The target is a nucleoid-associated protein from Actinomycetes: MTDPYAVPDMDELLAQVRKQTEEVQRIQRTVEAMEIKAHSRQNEVTVTLRGDGRFTSIDIDPRAIREYDARNLSEIVLEAVNAGLQKLAEASSAKFAPVIAAAKDV

The starting design is a 77-residue, three-helix minibinder: SRAEKIEEVKKQLRKQHKILKKLMKGGLTPATIMMAAKIRKVLRKILKQVEDSGDPDYKEVIKLLKKVIKVLNKMVN

Computed backbone of the complex, before any changes:
């Protein structure tokens, strides 16, 4: 049976699309494997997050628990969280512009 | 059947679109941008082939390919 429309046969099209789905999933795994660590200014709090923005741990120095009331400790935690989000944003920022320009030719 | 394979192609493209939209919220590295550019190049070739066929059965496949490529453009650009 001939297909009058000029495409790869349907099995080949499906295989090509499935292969691209696997490559998209590879990107996802690469991003999820990224580890970003950030700290409050005096290292009272350390946060860890993955490249997809999911926080996986918050570590608080026990001395900070003794030294700060709950409000101040909460502010120090936010400082570490925002530092982590800033590092994540910088990983995706325009400072990769030369690499992005080269990728446009691919 | 042909119809079942077309539905599977659509399912795969919807999956790609969902994953890529989610990735737009995270950090991208030079390696992941290069990977995305390679995927875009292949999908653009597939889109041209499917469009050039003129087959009405591919109408939604074309729409989905364009959606996926649009997200990839934002990732690379």
């Amino acid at each position: 049976m001939t297909d009058p429309y000029a495409v790869p046969d349907m099995d080949e099209l499906l295989a090509q699309v499935r292969k691209q789905t696997e490559e998209v999933q590879r990107i996802q795994r690469t991003v999820e494997a990224m580890e970003i660590k950030a700290h409050s200014r005096q290292n009272e709090v350390t946060v860890t997050l993955r490249g997809d923005g999911r926080f996986t741990s918050i570590d608080i120095d026990p001395r900070a628990i003794r030294e700060y009331d709950a409000r101040n400790l909460s502010e120090i935690v936010l400082e570490a969280v925002n530092a982590g989000l800033q590092k994540l944003a910088e990983a995706s920022s325009a400072k990769f512009a030369p690499v992005i320009a080269a990728a446009k030719d691919v | 059947s042909r119809a079942e394979k077309i539905e599977e192609v659509k399912k795969q493209l919807r999956k790609q679109h969902k994953i890529l939209k989610k990735l737009m919220k995270g950090g991208l590295t030079p390696a992941t941008i290069m990977m995305a550019a390679k995927i875009r190049k292949v999908l653009r070739k597939i889109l041209k082939q499917v469009e050039d066929s003129g087959d009405p059965d591919y109408k939604e496949v074309i729409k989905l390919l364009k959606k996926v490529i649009k997200v990839l453009n934002k990732m690379v650009n």

Binder helix 1 lies along the target helix that presents Met10, Leu14, Val17, Thr21 and Val24. Binder helix 2 runs beside it and also reaches target Phe96, Ile100 and Ala103, while helix 3 touches the edges of the site. All structures and outcomes here are computed predictions, and none has been measured. Each step is compared with the parent sequence, the best design up to that point, and substitutions always refer to the binder.

The first step is p.Gln12Leu + p.Gln16Met, in helix 1. Both glutamines hydrogen-bond to target Thr21, and binder Gln16 also bonds to the backbone of target Val17. Predicted affinity holds level, so the parent sequence stays. The hydrogen bonds disappear, but both new side chains cover the same target residues as before. Nonpolar packing may make up for the lost bonds.

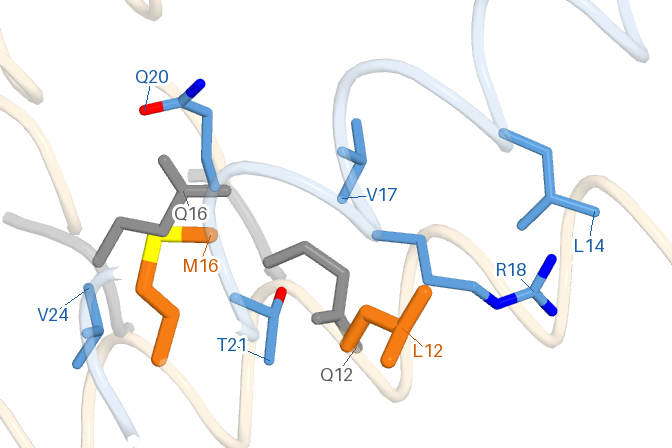
The p.Gln12Leu + p.Gln16Met sites, with old side chains gray, new ones orange and target residues, including Val17, Thr21 and Val24, blue. These views use one predicted model apiece and draw its polar contacts as dashes; the description keeps to bonds found in a majority of the models.

Next, p.Leu28Phe + p.Gly54Phe alters two loops. Binder Leu28 grazes target Ala91, Ser92 and Phe96, and Gly54 has no lasting contact. Predicted affinity is about the same, and the pair is dropped. Neither ring settles on the target, so the extra hydrophobic surface probably goes unused.

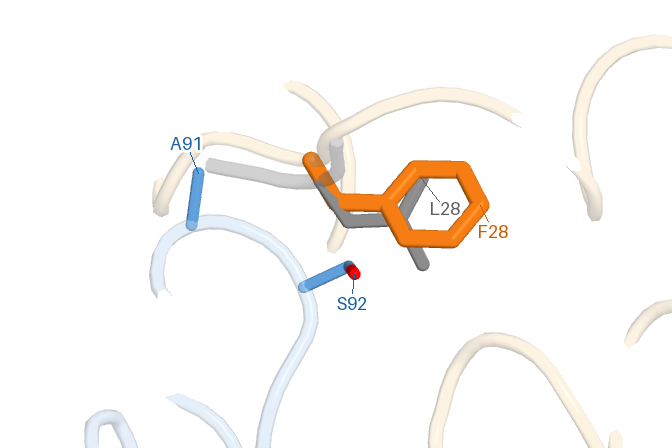
The p.Leu28Phe site near target Ala91 and Ser92.

At the end of helix 3, p.Val76Ile enlarges a valine that rests on target Ala103. With predicted affinity unchanged, valine stays. The isoleucine only brushes target Ile100, Ala103 and Lys104, apparently finding no pocket for its extra carbon.

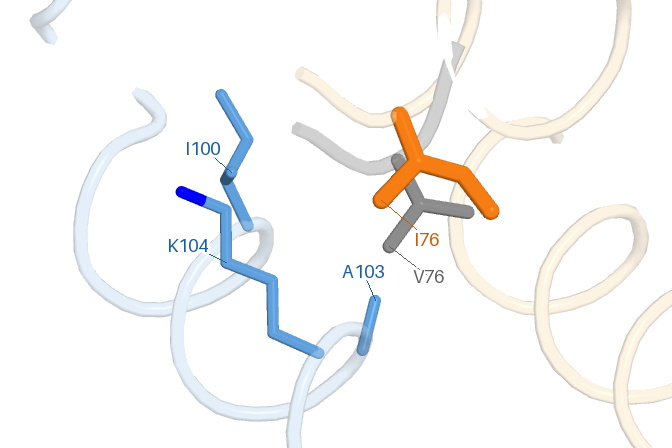
Target Ile100, Ala103 and Lys104 around p.Val76Ile.

In p.Gln12Ser + p.Met34Leu, the outgoing glutamine touches target Val17, Arg18 and Thr21, and the helix 2 methionine touches target Ala103. Predicted affinity is steady, and neither substitution is kept. Serine makes only a backbone hydrogen bond to target Thr21, while leucine meets target Ile100. A long side chain at binder position 12 seems dispensable.

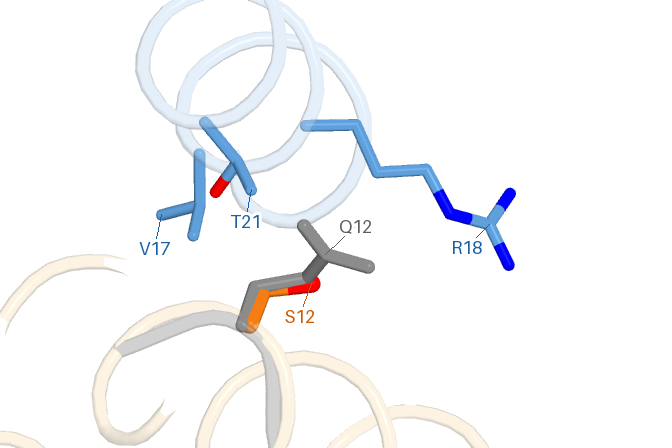
The p.Gln12Ser site with target Val17, Arg18 and Thr21, the old binder overlaid on the new pose.

The substitution p.Asn77Met replaces the binder's last residue, which lies against target Lys104. It leaves predicted affinity where it was and is set aside. Methionine finds no stable partner, which suggests that the original contact contributes little.

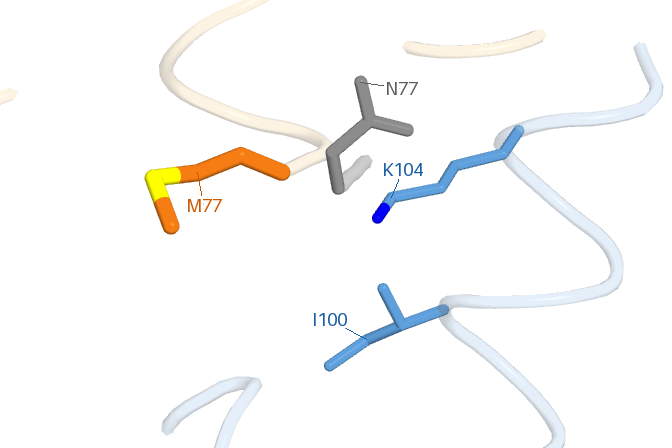
The p.Asn77Met site beside target Ile100 and Lys104.

The following step is p.Gly27Val + p.Pro56Leu. Binder Gly27, in the first loop, shares a backbone hydrogen bond with target Gly51, and Pro56, in helix 3, is off the interface. Predicted affinity stays level, and the parent sequence stands. Valine preserves the bond and packs against target Met34, Gly51, Leu88 and Ala91, while leucine remains out of contact. The added packing brings no evident benefit in this pair.

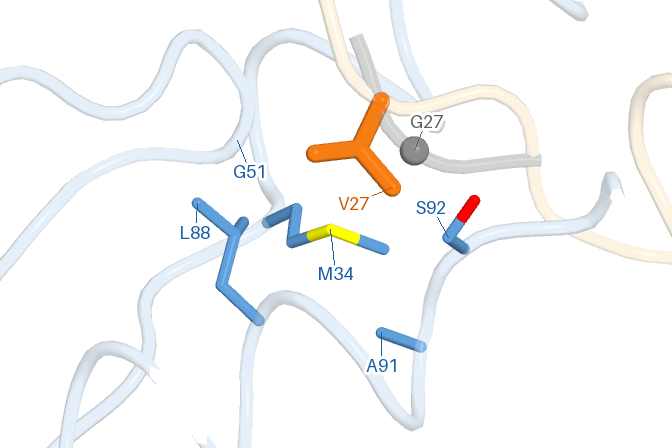
Target Met34, Gly51, Leu88 and Ala91 around p.Gly27Val.

With p.Ile33Trp + p.Asn77Asp, the outgoing residues touch target Ile100 and Lys104, respectively. Predicted affinity neither rises nor falls, and the pair is discarded. Tryptophan extends from helix 2 over target Ile100 and Ala103, but aspartate hardly reaches the lysine, and binder Glu8 loses its packing against target Arg18. Gains and losses may cancel.

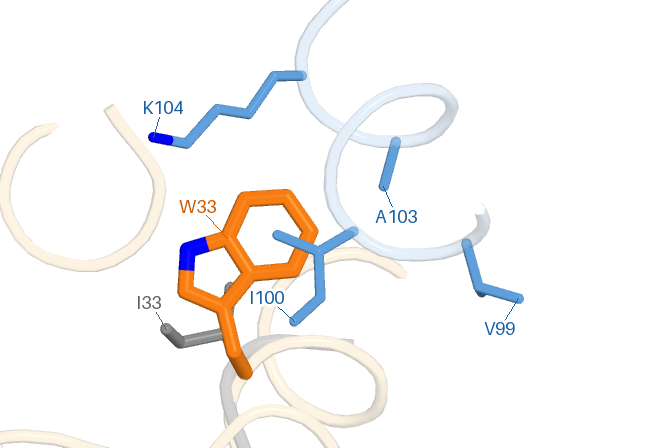
The p.Ile33Trp site with target Ile100 and Ala103, the old binder overlaid on the new pose.

Two tyrosines enter with p.Leu20Tyr + p.Ala36Tyr. Binder Leu20, in helix 1, sits on target Val24, and Ala36, in helix 2, skims target Ile27. Predicted affinity is essentially unchanged, so neither is retained. The rings contact those same residues, and binder Lys22 gains a salt bridge to target Glu32, but helix 1 loses other packing against target Val17, Val24 and Ile27. The bulk seems merely to redistribute contact.

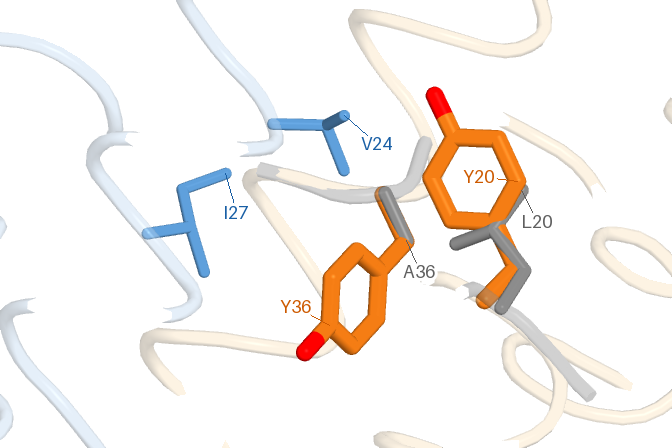
The p.Leu20Tyr + p.Ala36Tyr sites with target Val24 and Ile27, the old binder overlaid on the new pose.

Now p.Gln16Met + p.Gly27Val combines two earlier substitutions, replacing the glutamine bonded to target Val17 and Thr21 and the glycine bonded to target Gly51. Predicted affinity rises, and this variant becomes the parent sequence. The pose shifts: methionine lies across target Gln20, Thr21 and Val24, while valine contacts target Asp52 and Gly53, its backbone now bonding to that of Asp52. Binder Ile19 reaches target Gln25, and binder Lys22 pairs with target Glu32. Each substitution was neutral with a different partner, so they may work together to reseat the binder, though neither can be credited alone.

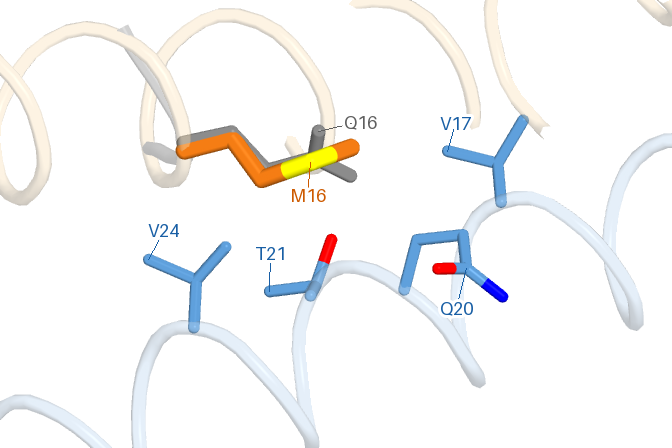
The p.Gln16Met site with target Gln20, Thr21 and Val24, the old binder overlaid on the new pose.

At the end of helix 2, p.Ser53Met replaces a serine touching target Val7. Predicted affinity holds, and serine remains. Methionine meets the same valine, while binder Arg2 and Tyr58 lose contact with target Met10 and Leu13, respectively. Its added length recruits no new partner, which may explain the result.

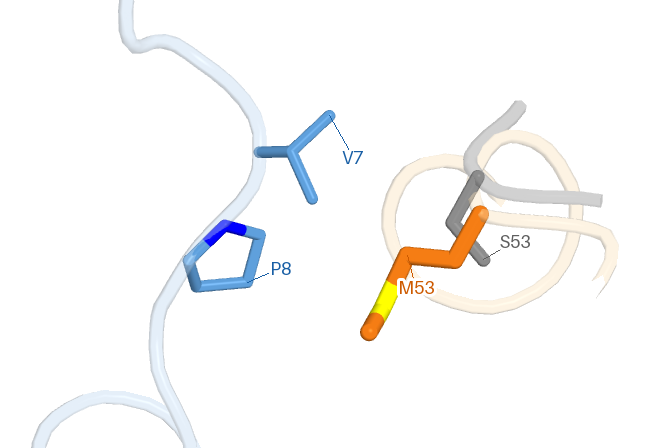
Target Val7 and Pro8 beside p.Ser53Met.

Early in helix 1, p.Ile6Met changes a residue packed against target Met10. The prediction shows no real change in affinity, so isoleucine stays. Methionine keeps the contact, and binder Lys5 picks up target Leu14. Either hydrophobic shape appears adequate.

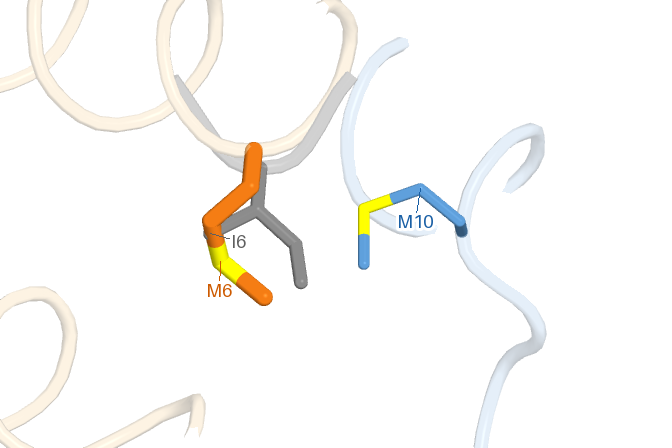
The p.Ile6Met site facing target Met10.

In the middle of helix 2, p.Lys38Ile replaces a lysine that rests on target Ala103 in the current pose. Predicted affinity rises, and the substitution joins the parent sequence. Isoleucine contacts both target Ile100 and Ala103, although binder Ile19 slips off target Gln25. A branched hydrocarbon probably suits this nonpolar patch better than lysine, whose charge is costly to shield from water. Because only one residue changes, the gain can be assigned to it.

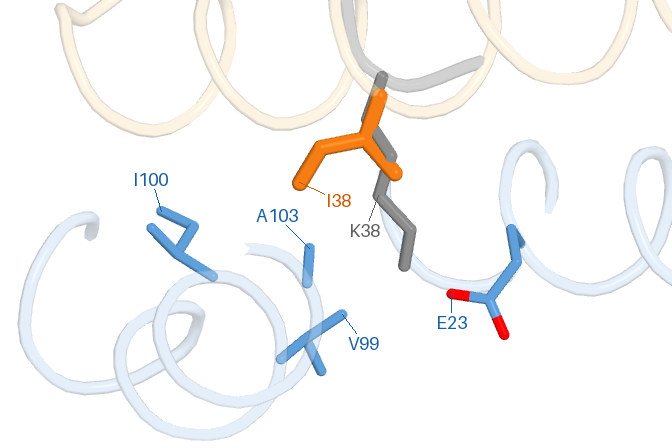
Target Glu23, Val99, Ile100 and Ala103 around p.Lys38Ile.

The substitution p.Leu13Ile moves the branch point of a helix 1 side chain lying on target Val17. Predicted affinity is level, and the parent sequence is retained. Isoleucine only grazes the valine, while binder Ile19 regains target Gln25. Close packing from binder position 13 appears unnecessary.

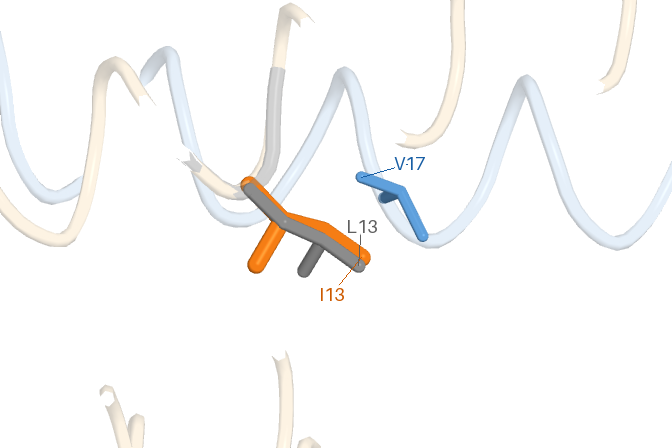
The p.Leu13Ile site next to target Val17.

Next comes p.Lys22His + p.Tyr58Met. The lysine forms the salt bridge with target Glu32, and the helix 3 tyrosine covers target Met10 and Leu13. Predicted affinity scarcely moves, and the pair is not adopted. Histidine leaves the interface, methionine keeps only target Met10, and binder Thr29 and Gln49 also shed contacts. These interactions, the salt bridge included, may carry little weight.

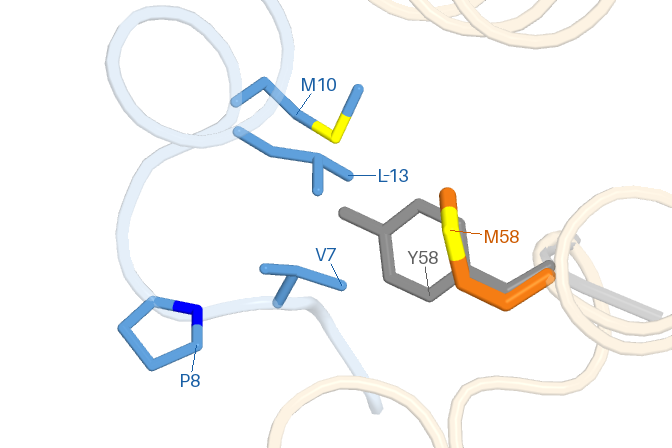
Target Val7, Pro8, Met10 and Leu13 around p.Tyr58Met.

In p.Met16Ile + p.Asn73Asp, the outgoing methionine spans target Gln20, Thr21 and Val24, whereas the helix 3 asparagine has no stable partner. Predicted affinity remains about equal, so the parent sequence stands. Isoleucine keeps target Gln20 and Thr21 but misses Val24, and aspartate stays off the interface. Binder Ile19 and Leu20 also cover that valine, perhaps making the shorter side chain tolerable.

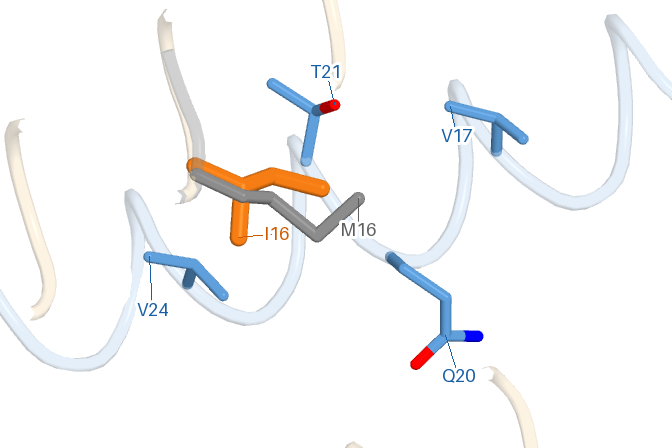
The p.Met16Ile site with target Gln20, Thr21 and Val24.

The step p.Leu13Ala + p.Thr32Leu trims the leucine on target Val17 and replaces a helix 2 threonine in glancing contact with target Ile27, Val31, Ser92 and Phe96. Predicted affinity rises, and both substitutions pass into the parent sequence. Alanine just brushes target Val17, and leucine sits loosely by target Ile27, Ser92 and Phe96. Binder Ile19 and Val27 gain target Gln25 and Leu88, while binder Gln12 and Leu23 lose target Val17 and Ile27. The contacts do not clearly explain the gain. Leucine may suit its largely nonpolar surroundings, and both new residues favor helices, but their effects are not separated.

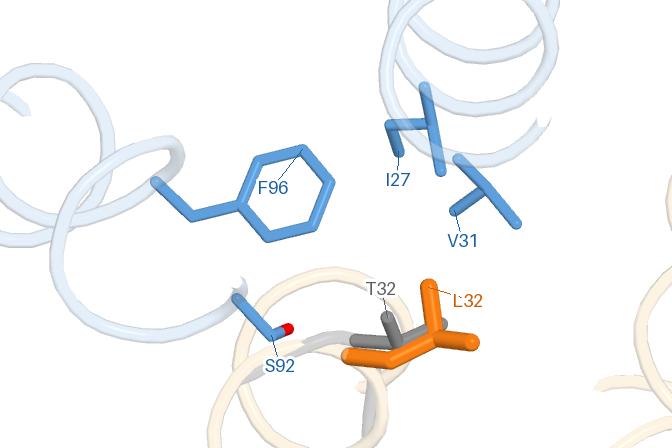
Target Ile27, Val31, Ser92 and Phe96 around p.Thr32Leu.

In helix 1, p.Ile19Arg replaces an isoleucine spanning target Val24, Gln25 and Gln28. Predicted affinity is unchanged, and isoleucine is kept. Arginine preserves that packing and adds a hydrogen bond to target Gln28. Its hydrocarbon stem probably stands in for isoleucine, while the bond may gain little in competition with water.

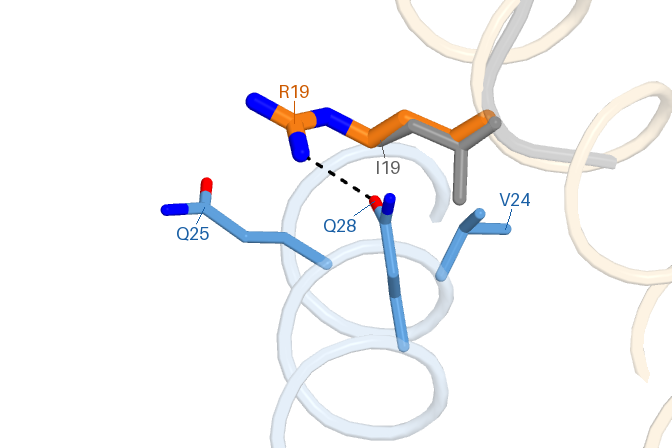
The p.Ile19Arg site with target Val24, Gln25 and Gln28.

Both substitutions in p.Ala31Glu + p.Ile39Phe lie in helix 2. The alanine nestles against target Ser92, Ser93 and Phe96, and the isoleucine against target Glu23 and Val24. Predicted affinity falls sharply, and the pair is rejected. Glutamate hydrogen-bonds to target Ser93 and contacts Phe96 and Ile100, while phenylalanine adds target Ile27. Meanwhile, binder Met16, Met35 and Ile38 lose target Val24, Phe96 and Ile100, respectively. A charge beside nonpolar residues, extra bulk wedging the helices apart, or both could be responsible.

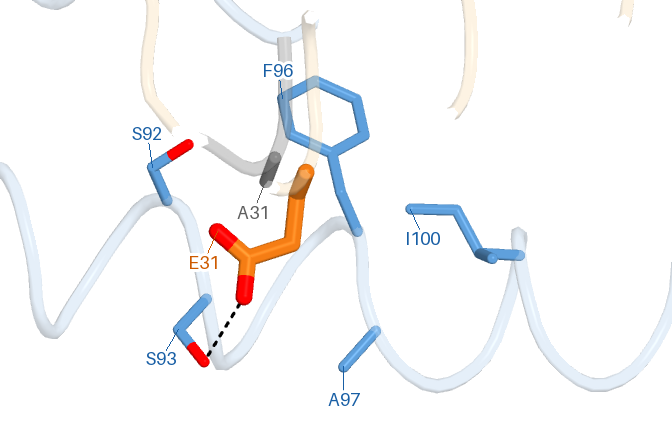
Target Ser92, Ser93, Phe96 and Ile100 around p.Ala31Glu.

In p.Gln12Leu + p.Gln49Lys, the first glutamine touches target Arg18 and bonds to Thr21, and the second, in helix 2, touches target Pro8 and bonds to the Pro4 backbone. Predicted affinity holds steady, and neither substitution is kept. Leucine packs against target Val17, Arg18 and Thr21, while lysine only skims target Pro8, Glu12 and Gln16. As in the first step, the glutamine hydrogen bonds seem replaceable.

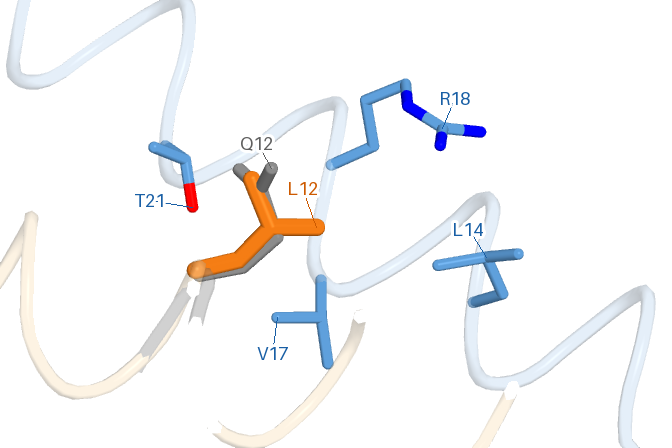
The p.Gln12Leu site with target Leu14, Val17, Arg18 and Thr21.

The best design carries p.Leu13Ala + p.Gln16Met + p.Gly27Val + p.Thr32Leu + p.Lys38Ile. Its predicted affinity is far above that of the start, and its interface is modelled with confidence. Its sequence is: SRAEKIEEVKKQARKMHKILKKLMKGVLTPALIMMAAIIRKVLRKILKQVEDSGDPDYKEVIKLLKKVIKVLNKMVN

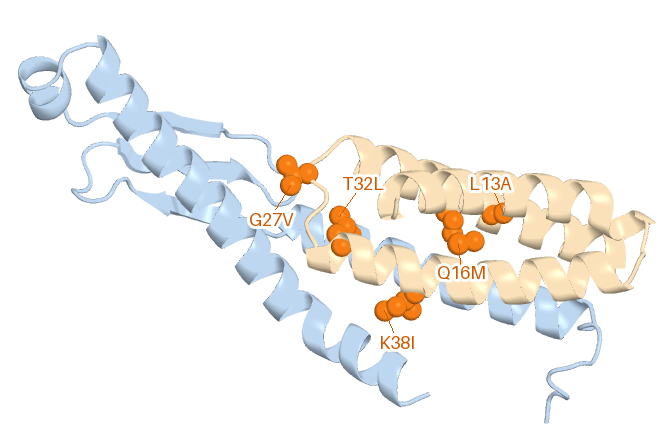
The final complex, with the target pale blue, the binder pale orange and side chains that differ from the start shown as orange spheres.

Against this target, the predictions favor a largely nonpolar face that engages two helical surfaces. On the first, binder Ile6, Val9, Met16, Ile19, Leu20, Leu23 and Ile39 follow the target from Met10 to Val31, flanked by salt bridges from binder Lys5, Glu8 and Lys22, of which the last appears dispensable. On the second, binder Ala31, Met34, Met35 and Ile38 cover the target from Ser92 to Ala103. The binder's first loop adds hydrogen bonds from the Val27 backbone to target Asp52 and from Thr29 to target Ser92.

The clearest single preference is for isoleucine over lysine at binder position 38. Methionine at 16 is favored together with valine at 27, and a small residue at 13 together with leucine at 32. The predictions also favor keeping position 31 small and uncharged and position 39 aliphatic, since glutamate and phenylalanine there are the combination to avoid. They offer little reward for larger side chains at the binder's C terminus, for the aromatic rings tried elsewhere, or for an extra hydrogen bond from position 19.